Client: The target is phenylalanyl-tRNA synthetase subunit alpha from Bacillales.

Target sequence: MYFENTNLENLTADQELIVSIMKKHGLECDGGWDYERMTFDKRFDTREGRYYLRVFAYAISGDVGAHDAILTLMKPALGKYYYPHGVEYGDDEVYPAHLVKKCEEILKKVKLELDQFAIEPINKNNFEPVDAH

Starting minibinder: SEEEYYEAFKSIAREIYKALLKYGKDPKKFGMIISFYTKILVELIVAAPGLKEAFNFYREFLKAYKEGDIEKMEEVAKKYLGI

Backbone model:
């Protein structure tokens, strides 16, 4: 499932601040196989199975993983883990209500802390001249 | 305390300034040193969000760093160190 109402989607900040705040709330970055994206994961082991709260991000300045990168957050997701196939985010999956609520609370805290450090993204809808990028 | 966080910030900013003077023209070595100190500075900023000087220094210095502007990096460091 995807979280539509967190206001984390399109939040832009310095990568290292995002990494630190995510880690504070138990979302670890693996930096793994996708150099175009950074993924922040929190694992939940429940009676119903293993779930991951995930927040994806991409770089708008610098390279993902470089200490000076600026990231934009994507829509957060909650997925169920199926060994060996991976994590499934489908709407046909059953997500425990207590887990969904807990993830919403975590994402709300992350949003509040990140807002203190949010920066204005480059936006082509501004009337400012957009020079060669 | 606020005083302890401020002194920690000044200590970190001083180490960044020393590294800039010694290694500012060596992008590989300076890059490794700045990566180390910016991680420490980020932990401080997150722990003490009311210390706006630390966040403002981080933003201004990192912007100059991305631009490769050594003169601007030195200017920013001097501004926040009061020198």
């Amino acid at each position: 499932m995807y979280f539509e109402n967190t206001n984390l989607e399109n939040l832009t900040a310095d990568q290292e601040l995002i990494v630190s705040i995510m880690k504070k709330h138990g979302l670890e970055c693996d930096g793994g196989w996708d150099y175009e994206r950074m993924t922040f994961d929190k694992r939940f082991d429940t009676r119903e199975g293993r779930y991951y709260l995930r927040v994806f991000a991409y770089a708008i300045s610098g390279d993902v993983g470089a200490h000076d990168a600026i990231l934009t957050l994507m829509k957060p997701a909650l997925g169920k883990y199926y060994y060996p196939h991976g994590v499934e985010y489908g709407d046909d999956e059953v997500y425990p209500a207590h887990l969904v609520k807990k993830c919403e609370e975590i994402l709300k805290k992350v949003k509040l802390e990140l807002d203190q450090f949010a920066i204005e993204p480059i936006n082509k809808n501004n009337f400012e001249p957009v020079d060669a990028h | 305390s606020e005083e302890e966080y401020y002194e920690a910030f000044k200590s970190i900013a001083r180490e960044i300034y020393k590294a800039l003077l010694k290694y500012g023209k060596d992008p590989k070595k300076f890059g490794m040193i700045i990566s180390f100190y910016t991680k420490i500075l980020v932990e401080l900023i997150v722990a003490a969000p009311g210390l706006k000087e630390a966040f403002n220094f981080y933003r201004e210095f990192l912007k100059a760093y991305k631009e490769g502007d050594i003169e601007k990096m030195e200017e920013v460091a001097k501004k926040y160190l009061g020198i």

Consultant: All structures and binding outcomes here are computed predictions, with no experimental measurement behind them.

Client: The first round is L62K. The binder's Leu62, in helix 3, rests against target Asp68. What does lysine do?

Consultant: Predicted affinity is about unchanged, so the start remains the current lead. Lys62 forms a salt bridge with target Asp14 and a hydrogen bond to the target's His67 backbone. However, binder Arg59 loses its own bridge to Asp14, so gain and loss may cancel.

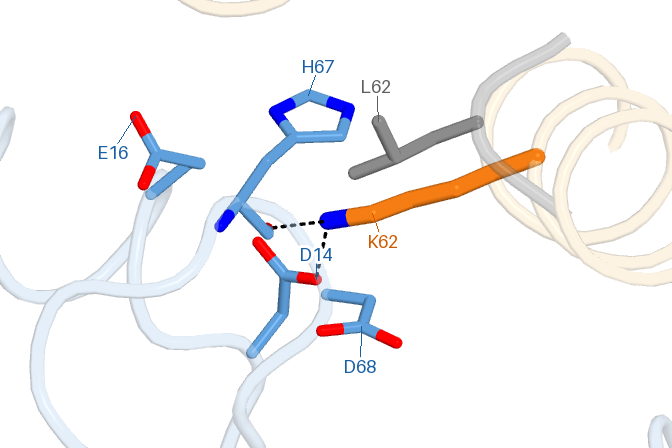
L62K near target Asp14, His67 and Asp68, with the old side chain gray, the new one orange and target residues blue. Each close-up shows one of several predicted models, with close polar atoms joined by dashes; only those that persist from model to model count as bonds in the text.

Client: What about K52R? Lys52, in helix 3, has no lasting contact with the target.

Consultant: Predicted affinity increases, and this becomes the current lead. Arg52 hydrogen-bonds to the backbone of target Gln116, probably because its longer side chain and broad guanidinium group reach the carbonyl more readily.

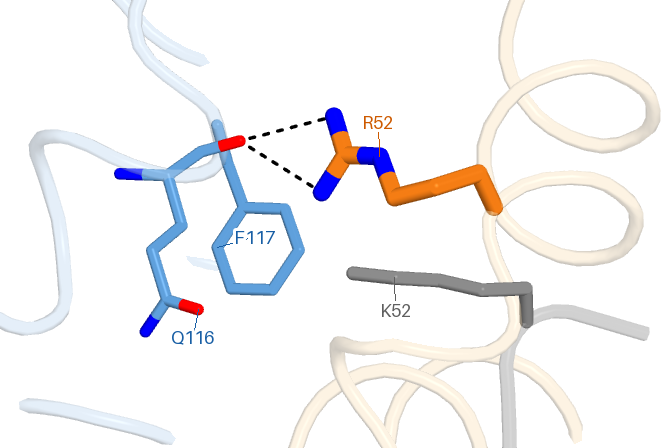
K52R beside target Gln116 and Phe117.

Client: And R52N, replacing the arginine that reaches target Gln116?

Consultant: It scores far below the current lead, and no reliable binding mode emerges. Asparagine is probably too short for that bond, and it lacks the positive charge that lysine and arginine share.

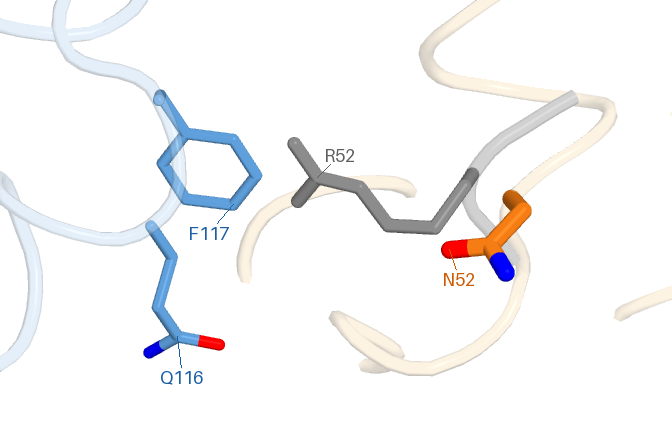
R52N beside target Gln116 and Phe117.

Client: Tyr65 in binder helix 3 lies against target His67. How does Y65F fare?

Consultant: It is predicted to be harmless but no better, so tyrosine stays. Phe65 touches target His67 and Asp68, suggesting that the ring does the packing and the hydroxyl is dispensable.

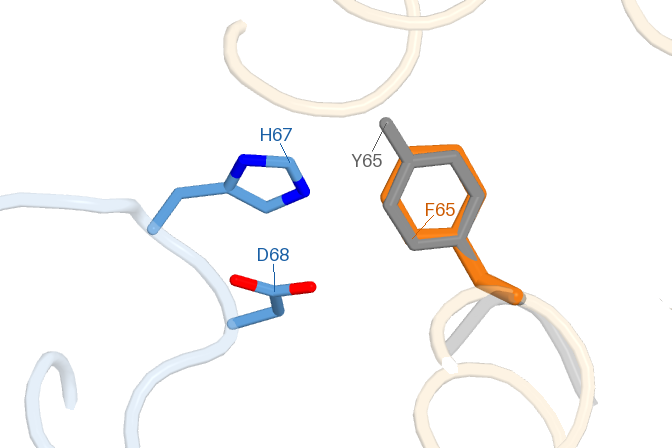
Y65F with target His67 and Asp68.

Client: L62R returns to the leucine on target Asp68. What happens?

Consultant: Predicted affinity decreases. Arg62 bridges to target Asp14 and hydrogen-bonds to His67, while binder Arg59 loses both its Asp14 bridge and its packing on target Ile119. Two bulky arginines may crowd one carboxylate, a cost that the slimmer lysine partly escapes.

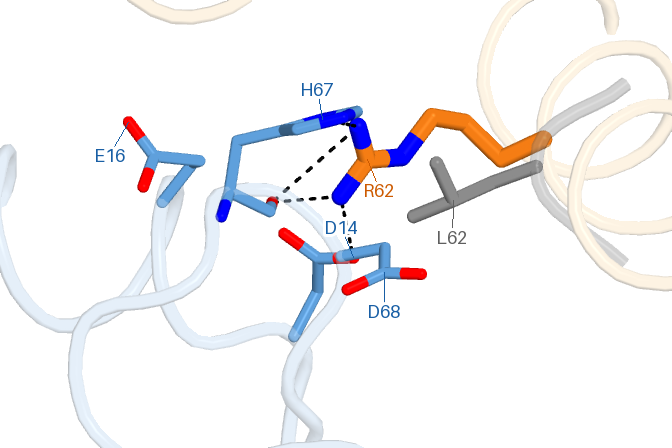
L62R among target Asp14, His67 and Asp68.

Client: Next is F55I. Phe55, in helix 3, sits against target Leu17 and Phe117.

Consultant: This is predicted to destabilize the complex greatly, leaving the binder's placement uncertain. Isoleucine is still hydrophobic, but it probably cannot span both target residues as the flat ring does.

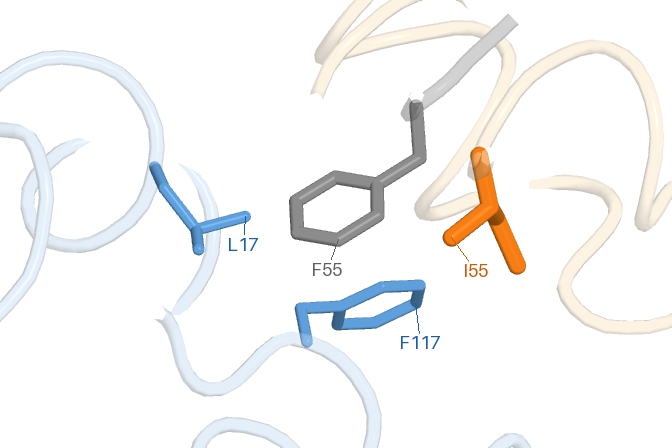
F55I facing target Leu17 and Phe117.

Client: How about K29I in helix 2, where the lysine makes no consistent target contact?

Consultant: It scores far below the current lead, with no dependable docking. The interface contacts do not explain this result.

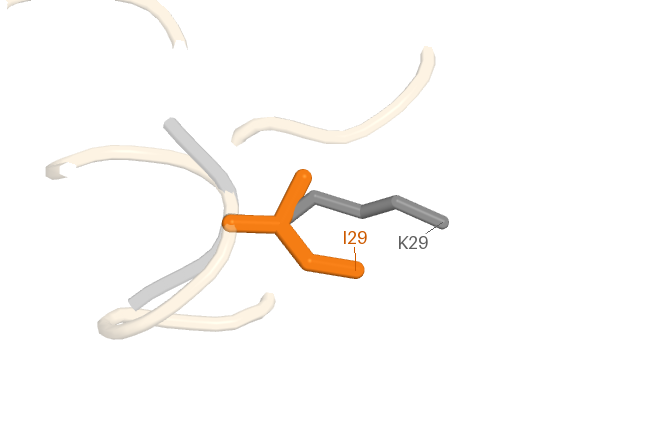
K29I laid onto the earlier design's pose, with no target residue near enough to draw.

Client: Ile45 in binder helix 2 also touches target Leu17 and Phe117. What does I45S do?

Consultant: Predicted affinity decreases sharply, and the binder has no well-defined position. A small polar serine would likely leave a gap over this hydrophobic patch.

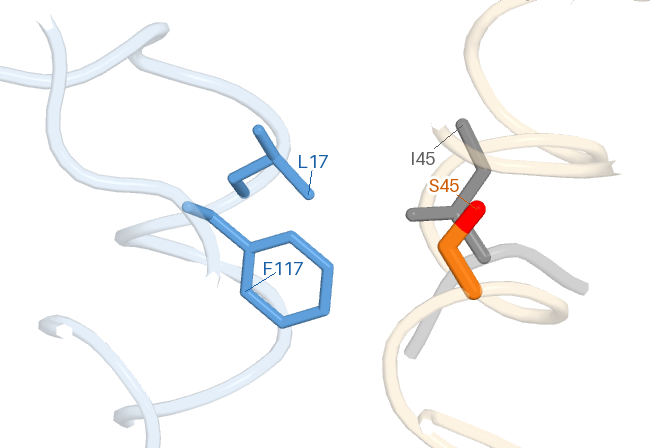
I45S next to target Leu17 and Phe117.

Client: Then R59I. Arg59, in helix 3, pairs with target Asp14 and leans on target Ile119.

Consultant: The mutation is predicted to be very harmful, and no trustworthy complex results. Isoleucine cannot form the salt bridge, but its shape may matter as well: it is short and branches near the backbone, which suits a helix less well.

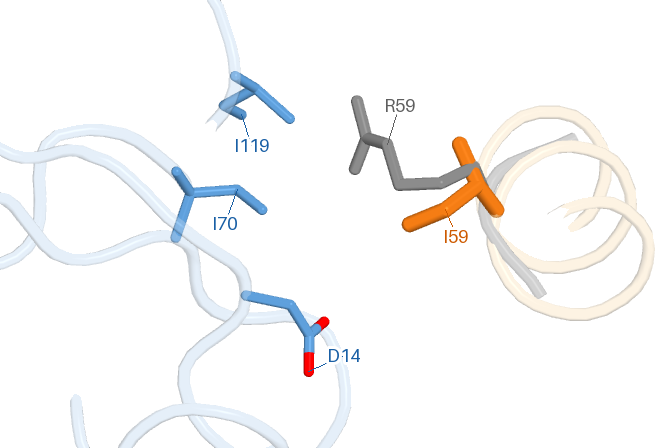
R59I near target Asp14, Ile70 and Ile119.

Client: What of its neighbor, with Y58Q? Tyr58 covers target Asp14 and Leu17.

Consultant: That variant scores far below the current lead and has no convincing bound arrangement. Glutamine can hydrogen-bond, but presumably cannot replace the aromatic surface lying over Leu17.

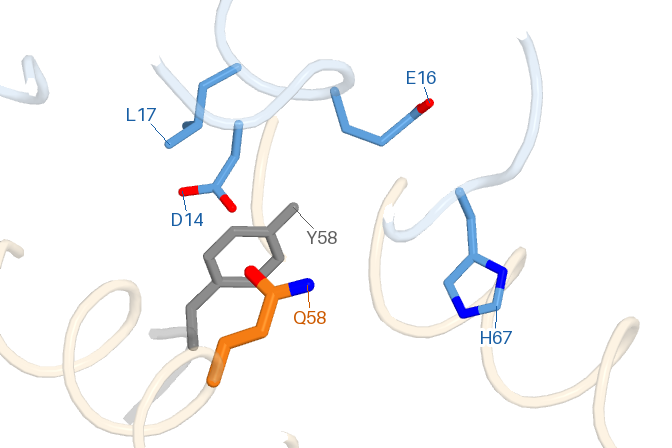
Y58Q laid onto the earlier design's pose, near target Asp14, Glu16, Leu17 and His67.

Client: Binder Lys66, in helix 3, hydrogen-bonds to target Ser61 and the Asp68 backbone, and also packs against Asp68. How does K66Y do?

Consultant: It is predicted to destabilize the complex. The binder docks differently, with Tyr66 hydrogen-bonding to target Glu9, touching Asn10 and making backbone hydrogen bonds with Lys124 and Asn125. The lysine may help hold the original orientation.

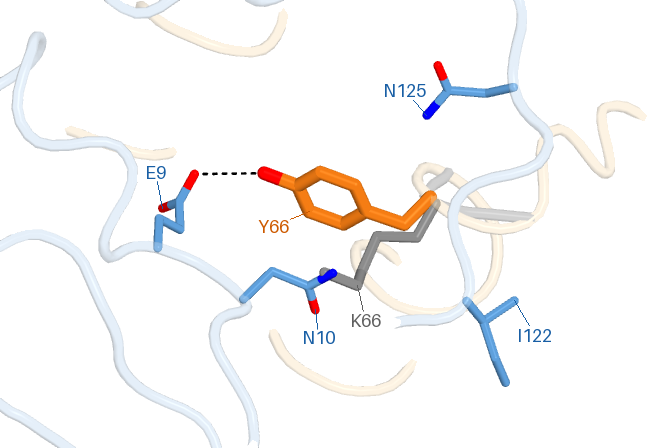
K66Y with the old binder laid onto the new pose, near target Glu9, Asn10, Ile122 and Asn125.

Client: And V46W? Val46, in helix 2, meets target Ile21.

Consultant: There is a large decrease in predicted affinity, with no clear binding mode. Tryptophan is probably too bulky for the space between the binder and target helices.

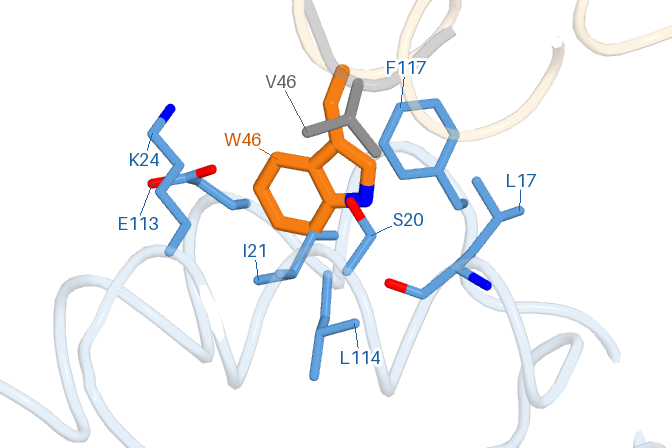
V46W laid onto the earlier design's pose, among target residues including Leu17, Ile21 and Phe117.

Client: R59M again replaces the arginine that contacts target Asp14 and Ile119. What is the result?

Consultant: It scores above the current lead and takes its place, giving K52R+R59M. Met59 packs against target Asp14. Binder Tyr58 gains a hydrogen bond to Asp14 and binder Lys63 gains one to target Asn126, while Lys66 loses its bond to the target's Asp68 backbone. The Arg59 salt bridge is therefore dispensable. Given the isoleucine result, a long, flexible side chain seems to be what counts.

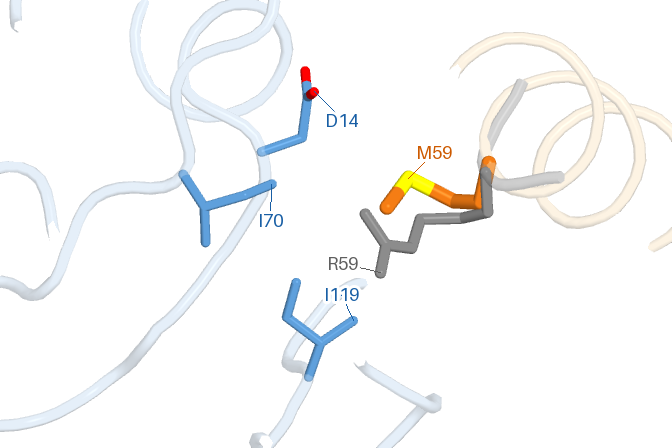
R59M near target Asp14, Ile70 and Ile119.

Client: Glu43 in binder helix 2 hydrogen-bonds to target Ser20. What about E43A?

Consultant: It is predicted to be strongly harmful. Ala43 makes no lasting contact, and the bond from binder Lys63 to target Asn126 disappears too. The glutamate may help seat the binder as a whole.

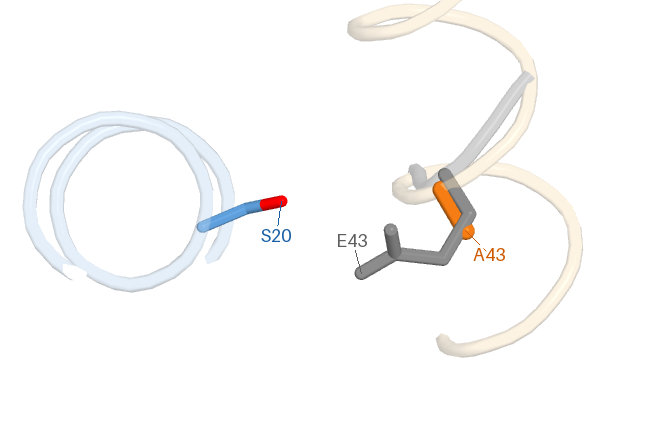
E43A opposite target Ser20.

Client: How does V46A go, shrinking the valine on target Ile21?

Consultant: Predicted affinity decreases steeply, and the docking becomes uncertain. Alanine likely falls short of Ile21. Together with tryptophan, this suggests a narrow size preference.

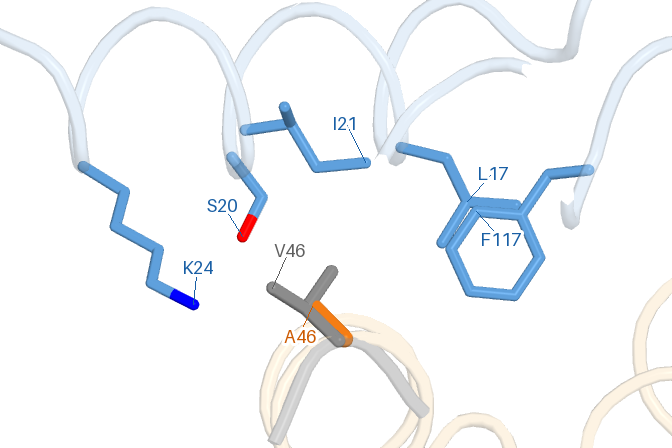
V46A with target Leu17, Ser20, Ile21, Lys24 and Phe117.

Client: K63Q changes the helix 3 lysine that bonds to target Asn126. How does it compare?

Consultant: It scores far below the current lead. Gln63 holds no steady contact with the target, so lysine's extra reach or its charge appears important here.

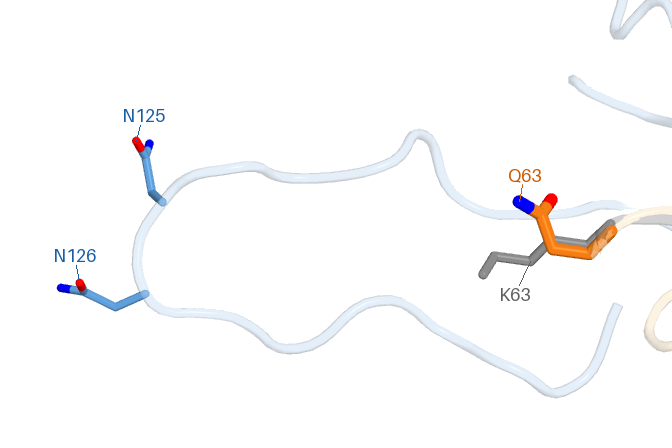
K63Q beside target Asn125 and Asn126.

Client: This round puts L62K on K52R+R59M, where Leu62 still rests on target Asp68.

Consultant: Here it is predicted to be helpful, and it joins the current lead. As before, Lys62 bridges to target Asp14, bonds to the His67 backbone and lies against His67 and Asp68. The likely difference is that Met59 has no salt bridge to surrender, so the new one is a net gain.

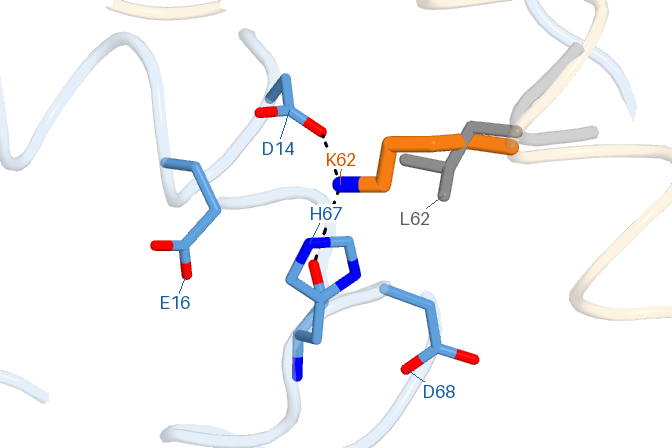
L62K among target Asp14, Glu16, His67 and Asp68.

Client: What does V46K do in place of the valine against target Ile21?

Consultant: It is predicted to destabilize the complex severely, with no credible placement of the binder. Lysine would probably bury a long, charged side chain against a nonpolar surface.

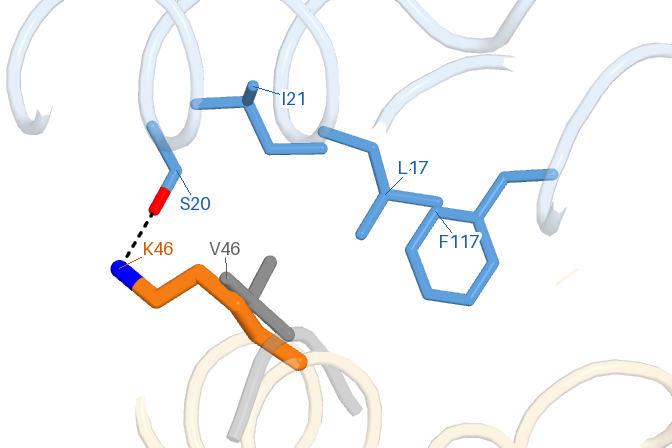
V46K near target Leu17, Ser20, Ile21 and Phe117.

Client: And I45Y, at the isoleucine contacting target Leu17 and Phe117?

Consultant: Predicted affinity decreases greatly, and no dependable complex emerges. Tyrosine may be too large where serine is too small, and both bring a hydroxyl to a hydrophobic site.

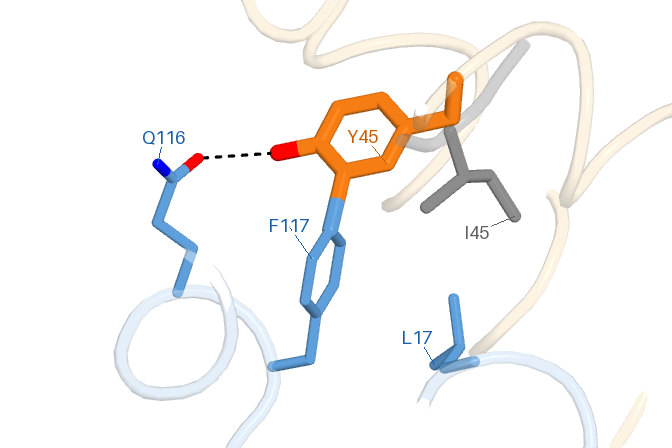
I45Y beside target Leu17, Gln116 and Phe117.

Client: Which design is best overall?

Consultant: K52R+R59M+L62K, which scores far above the start and has a confidently predicted interface.

Its sequence: SEEEYYEAFKSIAREIYKALLKYGKDPKKFGMIISFYTKILVELIVAAPGLREAFNFYMEFKKAYKEGDIEKMEEVAKKYLGI

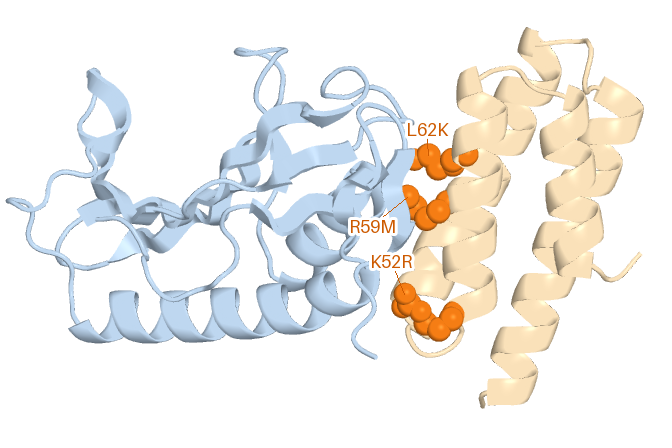
The whole final complex, with the target pale blue, the binder pale orange and the side chains of K52R+R59M+L62K as orange spheres.

Client: So what does this target want from a binder?

Consultant: The predictions favor closely fitted hydrophobic packing from helices 2 and 3. Binder Val42, Ile45, Phe55 and Tyr58 gather on target Leu17, binder Ile45, Pro49 and Phe55 cover target Phe117, and binder Val46 meets target Ile21. Positions 45 and 46 do best with their branched aliphatic side chains, and 55 and 58 with their aromatic rings.

Around that core, they favor long side chains on the binder: Arg52 for the target's Gln116 backbone, Lys63 for its Asn126, and Lys66 for its Ser61 and Asp68. Target Asp14 seems best served by a single positive partner, binder Lys62, with flexible, neutral Met59 alongside. Binder position 65 accepts either tyrosine or phenylalanine. Binder Lys29 and Glu43 are worth keeping, although neither shows a steady contact in the final complex.

The predictions argue against shrinking, enlarging or adding polarity to the core, placing isoleucine at 59 or tyrosine at 66, and setting two positive side chains in competition for target Asp14.